Researcher: An arginine stands out at this site, meeting the binder through a salt bridge, aromatic packing and a hydrogen bond. It belongs to the target, a bacterial NadR/Ttd14 AAA domain-containing protein, and the binder is a 68-residue, three-helix miniprotein.

Target: MSSALQHRFILTGGPGSGKSTIVDAIIKRGFWSSKEAGRGVIQDQVNIGGDALPWDNQTAFAELMLSWEMRSWHEAEGQTQPCFFDRGVPDVVGYLRLSALTIPRHLENAIEKFRYNRTVFVAPPWRDIYVQDTERKQSFDIAIATYHAMVETYREYDYRLIELPCVSVEDRVDFILSTIQSL

Starting binder: NKFHIRAFMALHFESLEDFKEFFDKLIKKVEEDGKVSEEKIQKVKNFRKEFIEGNEELAKRVKKELSQ

The predicted pose of the binder on its target:
């Protein structure tokens, strides 16, 4: 029986949120996690001289991210414990919206077909870190805009977002795991 | 037009230092491998340079506003 509790859990968020350290800690605890699509596609495309890049062919770049996310979704099939996704298919929609590009019908279909657990964990940007100097304040404005775009996208597709507390990495992971336990 | 690209890149990099390290390592690897044309490598270098310069210009503008 595919559990009524979908075992696939998304972690999303903006920059400066500590999401990567959370993912690392989850893996060290023995859980499976997907690899983040955006940096992966950039790295692979540059290494082969490809054009599917955010500063070149944005549409092709988005399609590769979609393919990556669908592959990751399939790779979690058959897992008996929670699987974590370092972003997911809805983040590709968020990218297109941030880029002022049209959302194609097949991406809408993908969001509907490749569902994750309804509960999505979001790592907010840490305001206290960003207000310490001018350069970080500018990064915070961008971080806030991207955070809101992602949150709005997930809510539009019927996900419930739970904001992670601004606490230690280990306490954030404990929060995630206890939240999943109580579902 | 470059705001959209900046917003996307901000999703994937914790800081400007993280961005610089990622691209420096990637460019070095591609150069050592020798399989990608110099023209394509230069496009990556140009993007890295333009992103860093744009980020520094934004920082100067905000610093000026805060000092007033």
């Amino acid at each position: 029986m595919s559990s009524a509790l979908q075992h696939r859990f998304i972690l999303t968020g903006g920059p400066g949120s500590g999401k990567s350290t959370i993912v690392d800690a989850i893996i060290k605890r023995g859980f499976w996690s997907s690899k983040e699509a955006g940096r992966g596609v950039i790295q692979d495309q540059v290494n082969i001289g490809g054009d599917a890049l955010p500063w070149d062919n944005q549409t092709a770049f988005a399609e590769l991210m979609l393919s990556w996310e669908m592959r990751s979704w399939h790779e979690a099939e058959g897992q008996t414990q929670p699987c974590f996704f370092d972003r997911g298919v809805p983040d590709v929609v968020g990218y297109l919206r941030l880029s002022a590009l049209t959302i194609p019908r097949h991406l809408e279909n993908a969001i509907e077909k490749f569902r994750y657990n309804r509960t999505v964990f979001v790592a907010p940007p840490w305001r206290d870190i960003y207000v310490q100097d001018t350069e970080r304040k500018q990064s915070f404005d961008i971080a806030i805009a991207t955070y809101h775009a992602m949150v709005e996208t997930y809510r539009e597709y019927d996900y419930r977002l739970i904001e992670l507390p601004c606490v230690s990495v280990e306490d954030r992971v404990d929060f995630i795991l206890s939240t999943i336990q109580s579902l | 037009n470059k705001f959209h690209i900046r917003a996307f890149m901000a999703l994937h990099f914790e800081s400007l230092e993280d961005f610089k390290e990622f691209f420096d390592k990637l460019i070095k690897k591609v150069e050592e491998d020798g399989k990608v044309s110099e023209e394509k490598i230069q496009k990556v270098k140009n993007f890295r340079k333009e992103f860093i310069e744009g980020n520094e210009e934004l920082a100067k503008r905000v610093k000026k506003e805060l000092s007033q």

Modeller: Structures and outcomes are all computed, judged from the predicted interface without lab measurement. Each mutant is compared with the template, the best design so far.

Researcher: Does K40S, in the binder's third helix, gain or lose affinity?

Modeller: Neither, as predicted. Lys40 hydrogen-bonds to the backbone of target Gly49, which serine only grazes. That bond appears dispensable, and the template stays.

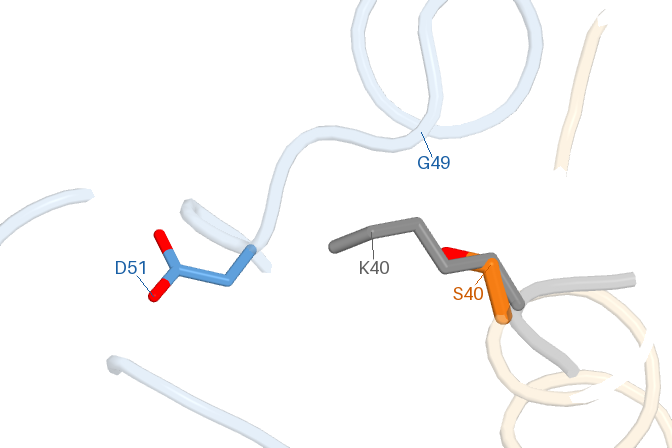
K40S beside target Gly49 and Asp51, with the old side chain gray, the new one orange and target residues blue. The close-ups each come from a single predicted structure, whose polar contacts are dashed; the text goes by what most predictions agree on, which may be fewer bonds.

Researcher: What is the expected effect of F13W, in the loop after helix 1, with F47M in helix 3?

Modeller: Essentially none is expected, so neither is kept. Tryptophan takes over the contact with target Arg39, that prominent arginine, and methionine the contact with target Trp55.

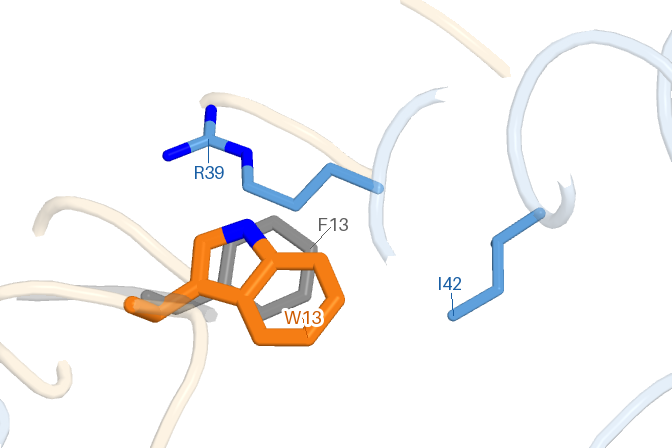
F13W beside target Arg39 and Ile42.

Researcher: If H4V, in helix 1, were the only difference, would binding remain the same?

Modeller: Yes, predicted binding is about the same. Histidine and valine both rest against target Ser99, so the ring seems unnecessary. The template keeps His4.

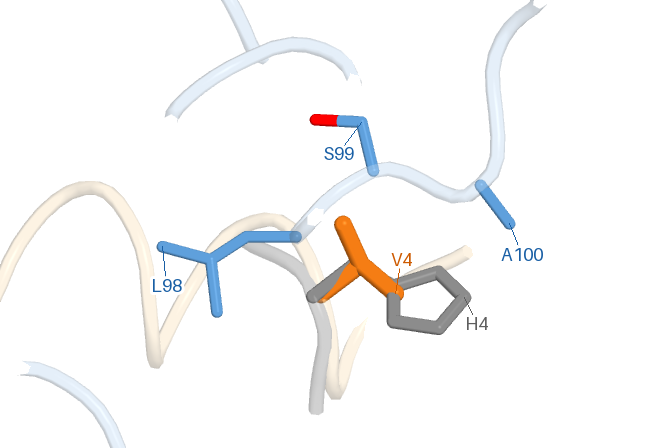
H4V near target Leu98, Ser99 and Ala100.

Researcher: Is V36H, in the second loop, with L58N in helix 3, deleterious?

Modeller: Yes, the pair is predicted to be deleterious and is dropped. Binder Val36 lies against target Ile48 and Gly49, whereas histidine contacts Ile48 and hydrogen-bonds to the Asn47 backbone. Asparagine loses leucine's contact with target Gln138. Either substitution could be responsible.

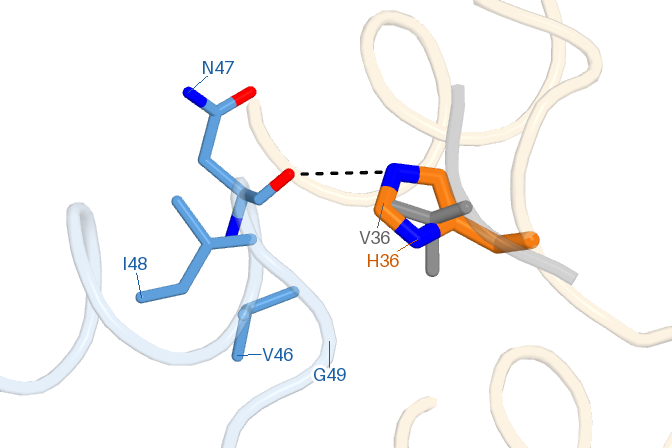
V36H alongside target Val46, Asn47, Ile48 and Gly49.

Researcher: Does F13P raise or lower affinity?

Modeller: It lowers predicted affinity. The binder's loop trades its packing against target Arg39 for a backbone hydrogen bond with target Gly16, and the whole binder shifts. Losing the ring may matter, as may proline's rigidity.

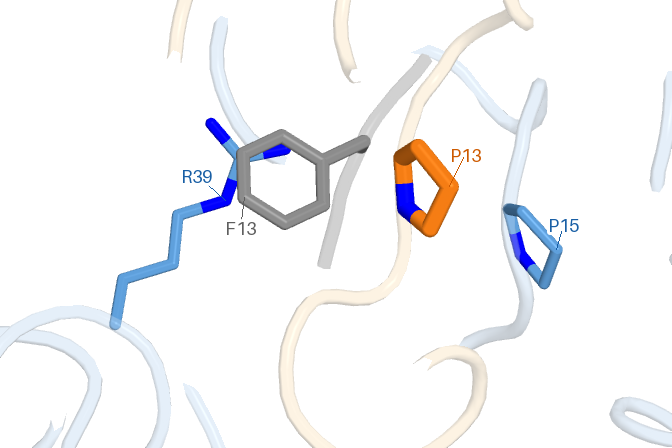
F13P with target Pro15 and Arg39.

Researcher: What should F13Q do to binding?

Modeller: It is expected to diminish binding, so Phe13 stays. Glutamine makes the same trade without proline's rigidity. Since the tryptophan mutant holds level, the likely need is an aromatic face against target Arg39, a common partnership for arginine.

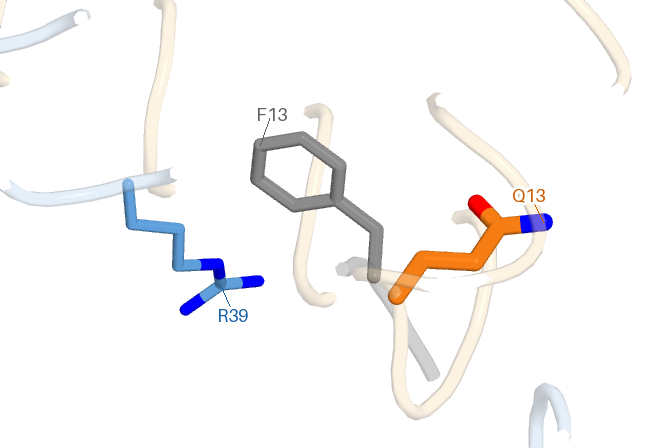
F13Q next to target Arg39.

Researcher: With only A7V, in helix 1, would binding stay the same?

Modeller: Yes, about the same in the prediction. Binder Ala7 scarcely reaches target Leu98, Ile142 and Thr146. Valine settles against Leu98, but that apparently adds too little, and it is not kept.

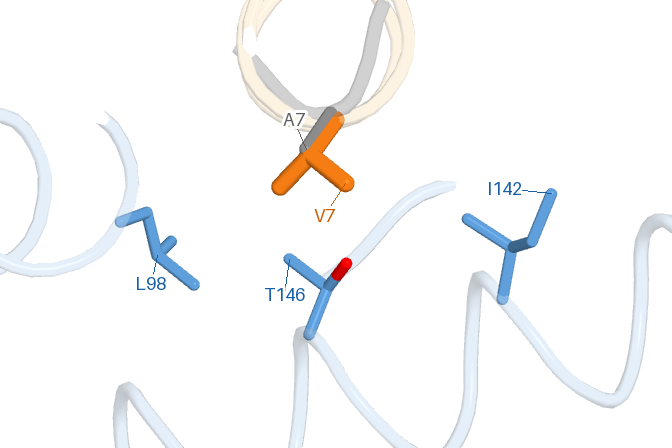
A7V among target Leu98, Ile142 and Thr146.

Researcher: Is L58Q deleterious?

Modeller: No, it is predicted to be neutral, leaving the template unchanged. Glutamine gives up the contact with target Gln138, as asparagine does. That hints that V36H causes the earlier pair's loss, though the two amides need not behave alike.

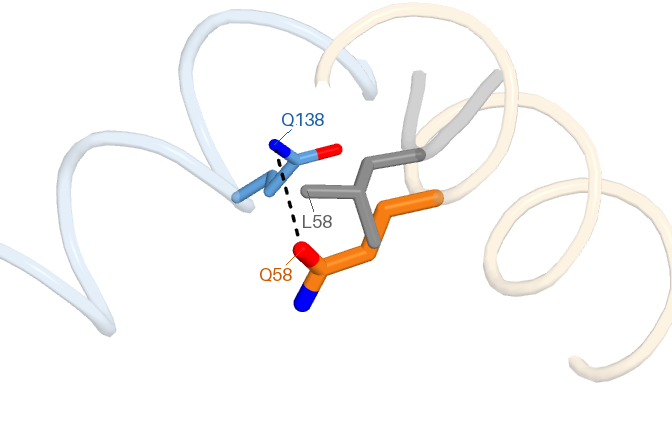
L58Q near target Gln138.

Researcher: Does the mutant with A7L and A10W, both in helix 1, gain or lose affinity?

Modeller: It gains predicted affinity and becomes the template. Binder Leu7 meets target Leu98 and Thr146, which alanine hardly reaches. Binder Trp10 keeps alanine's contact with target Pro15 and extends to Ile142. Covering more nonpolar surface plausibly helps, but neither substitution can be credited alone.

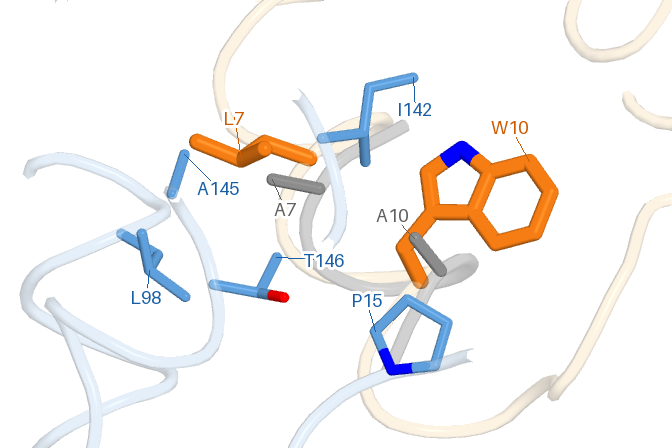
A7L and A10W with target Pro15, Leu98, Ile142, Ala145 and Thr146.

Researcher: What is the expected effect of H12F, at the end of helix 1?

Modeller: It is expected to enhance binding and joins the template. Histidine hydrogen-bonds to target Glu36. Phenylalanine forfeits that bond, keeps the backbone bond to target Arg39, and reaches target Ile42, Phe61, Met65 and Tyr95. This largely hydrophobic pocket probably suits a nonpolar ring better.

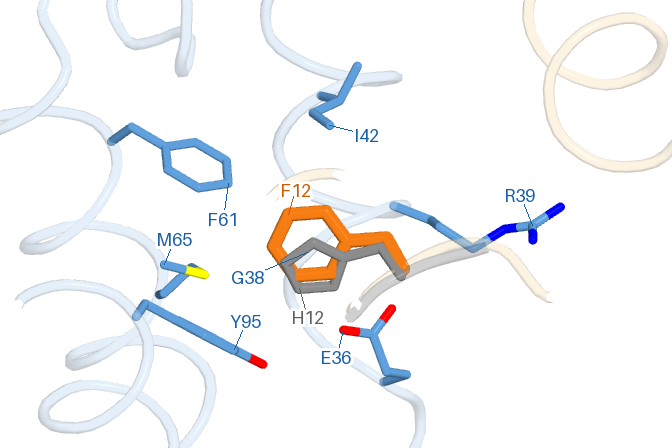
H12F amid target Glu36, Arg39, Ile42, Phe61, Met65 and Tyr95.

Researcher: If N55Y, in helix 3, were the only change, would binding hold steady?

Modeller: No, predicted binding decreases, so the binder keeps Asn55. Asparagine only brushes target Ser139 and Ile142, while tyrosine hydrogen-bonds to the first and leans on the second. Binder Ala59 loses its own contact with Ile142, but the contacts do not clearly explain the decline.

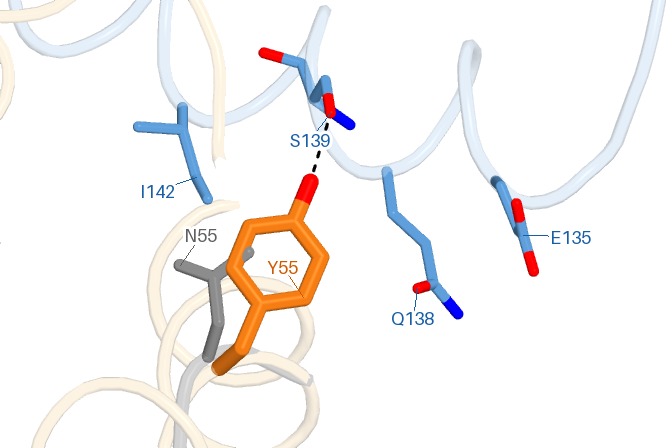
N55Y near target Glu135, Gln138, Ser139 and Ile142.

Researcher: Is F47L deleterious?

Modeller: Yes, it is modelled as deleterious and is dropped. Both side chains touch target Trp55, but binder Val44 loses its contact with that ring. Methionine is tolerated in an earlier template alongside F13W, so leucine's branched shape may matter more than the missing aromatic ring.

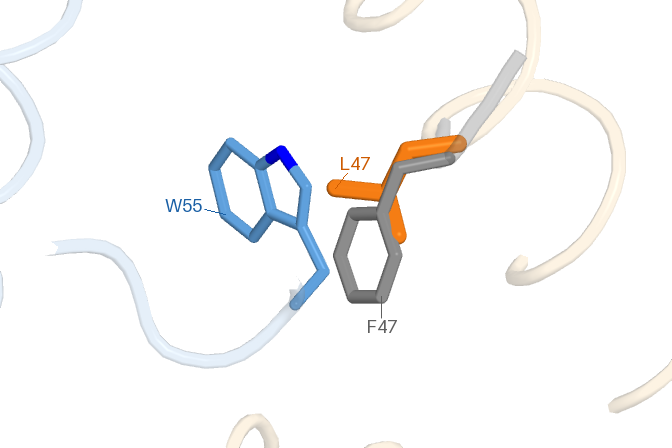
F47L beside target Trp55.

Researcher: Does K43N, also in helix 3, gain or lose affinity?

Modeller: Neither gain nor loss is predicted, and the template stands. Lysine skims target Trp55 and Asp56, and asparagine skims only Trp55, so little seems at stake.

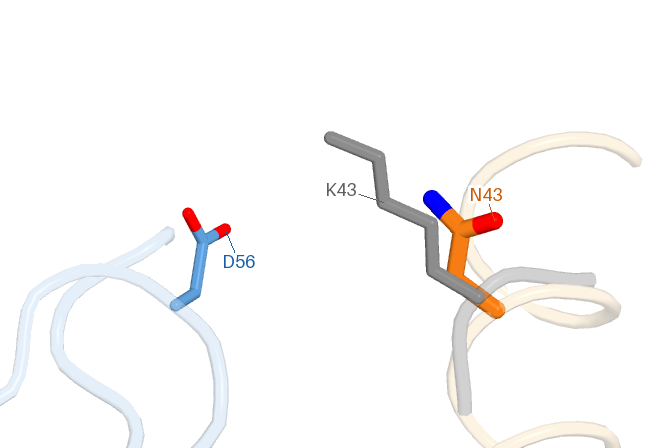
K43N near target Asp56.

Researcher: What effect should V62Y have, farther along that helix?

Modeller: It is expected to diminish binding and is set aside. Valine sits against target Asp141 and Ile142, whereas tyrosine meets target Ala145 instead. The ring may be too large for valine's place.

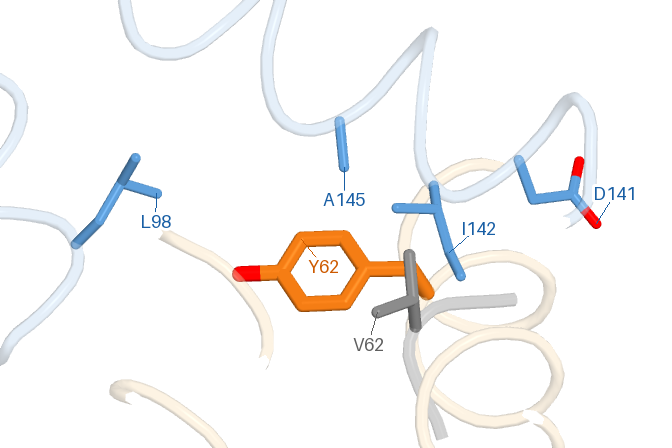
V62Y with target Leu98, Asp141, Ile142 and Ala145.

Researcher: Would binding remain the same with just K63R, at the neighboring position?

Modeller: Yes, computed binding is about the same, so Lys63 stays. Lysine already touches target Asp141, and arginine adds a salt bridge to it. Competition from water may offset that attraction.

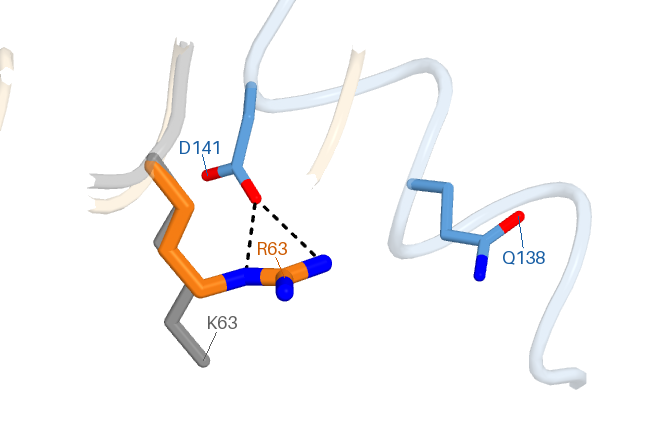
K63R beside target Gln138 and Asp141.

Researcher: Is M9Q in helix 1, with E56R in helix 3, deleterious?

Modeller: Yes, the predicted loss is large, and both are dropped. Binder Met9 nestles against target Ile42 and Pro54, while glutamine finds no lasting contact. Glutamate and arginine at binder position 56 both merely graze target Gln138. Losing methionine's nonpolar packing is the likelier cause, but no mutant separates it from the charge reversal.

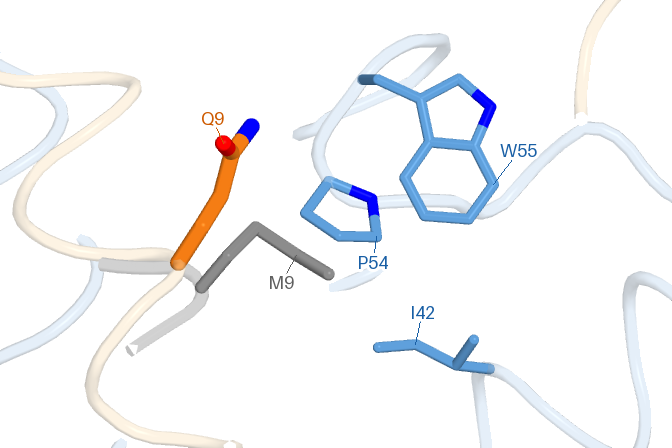
M9Q near target Ile42, Pro54 and Trp55.

Researcher: Does F8A, in helix 1, gain or lose affinity?

Modeller: It gains predicted affinity and is carried forward. Binder Phe8 contacts target Pro54, Gln58, Leu98 and Ser99, and alanine contacts target Tyr95, Leu98 and Ser99. The contacts alone do not explain the gain. Binder Phe12 now reaches residues that Phe8 touches in the starting design, so removing one ring may relieve crowding.

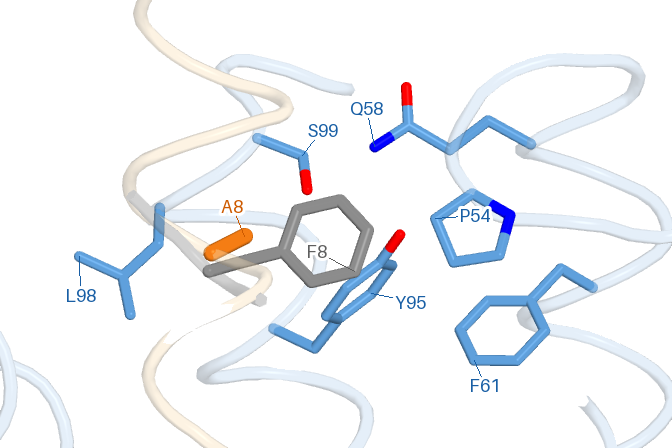
F8A among target Pro54, Gln58, Phe61, Tyr95, Leu98 and Ser99.

Researcher: Which design ranks best overall?

Modeller: The one carrying A7L, F8A, A10W and H12F. Its predicted binding is far better than the starting design's, and its interface is modelled with confidence.

Its sequence: NKFHIRLAMWLFFESLEDFKEFFDKLIKKVEEDGKVSEEKIQKVKNFRKEFIEGNEELAKRVKKELSQ

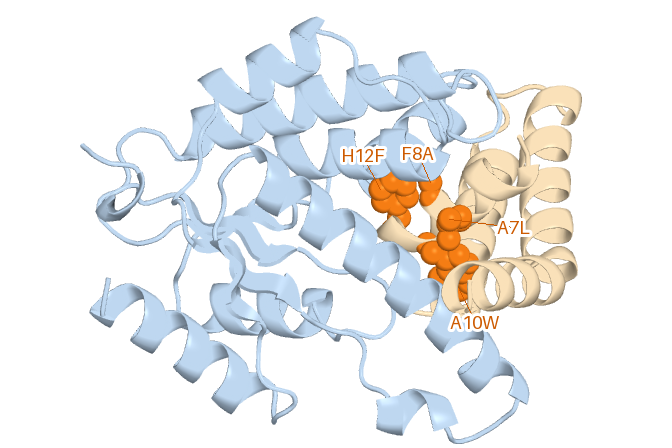
The whole final complex, with the target pale blue, the binder pale orange and the side chains of A7L, F8A, A10W and H12F as orange spheres.

Researcher: What does this target want from a binder?

Modeller: The predictions favor a nonpolar first helix with well-matched side-chain sizes. Binder Phe12 occupies the pocket of target Phe61, Met65 and Tyr95, and with it present, a small alanine is preferred at position 8. Binder Leu7 and Trp10 together cover target Leu98, Pro15 and Ile142. Binder Met9 meets target Pro54, and binder Leu11, never varied, bonds through its backbone to target Arg87.

Around target Arg39, the favored design has an aromatic residue at binder position 13, along with Phe22 and a salt bridge from Asp18. In helix 3, it keeps Phe47 against target Trp55 and compact Val62 against target Ile142.

The predictions argue against proline or glutamine at binder position 13, leucine at 47, tyrosine at 55 or 62, V36H with L58N, and especially M9Q with E56R. Extra hydrogen bonds or a salt bridge from helix 3 bring no predicted benefit, while well-fitted nonpolar side chains on helix 1 do.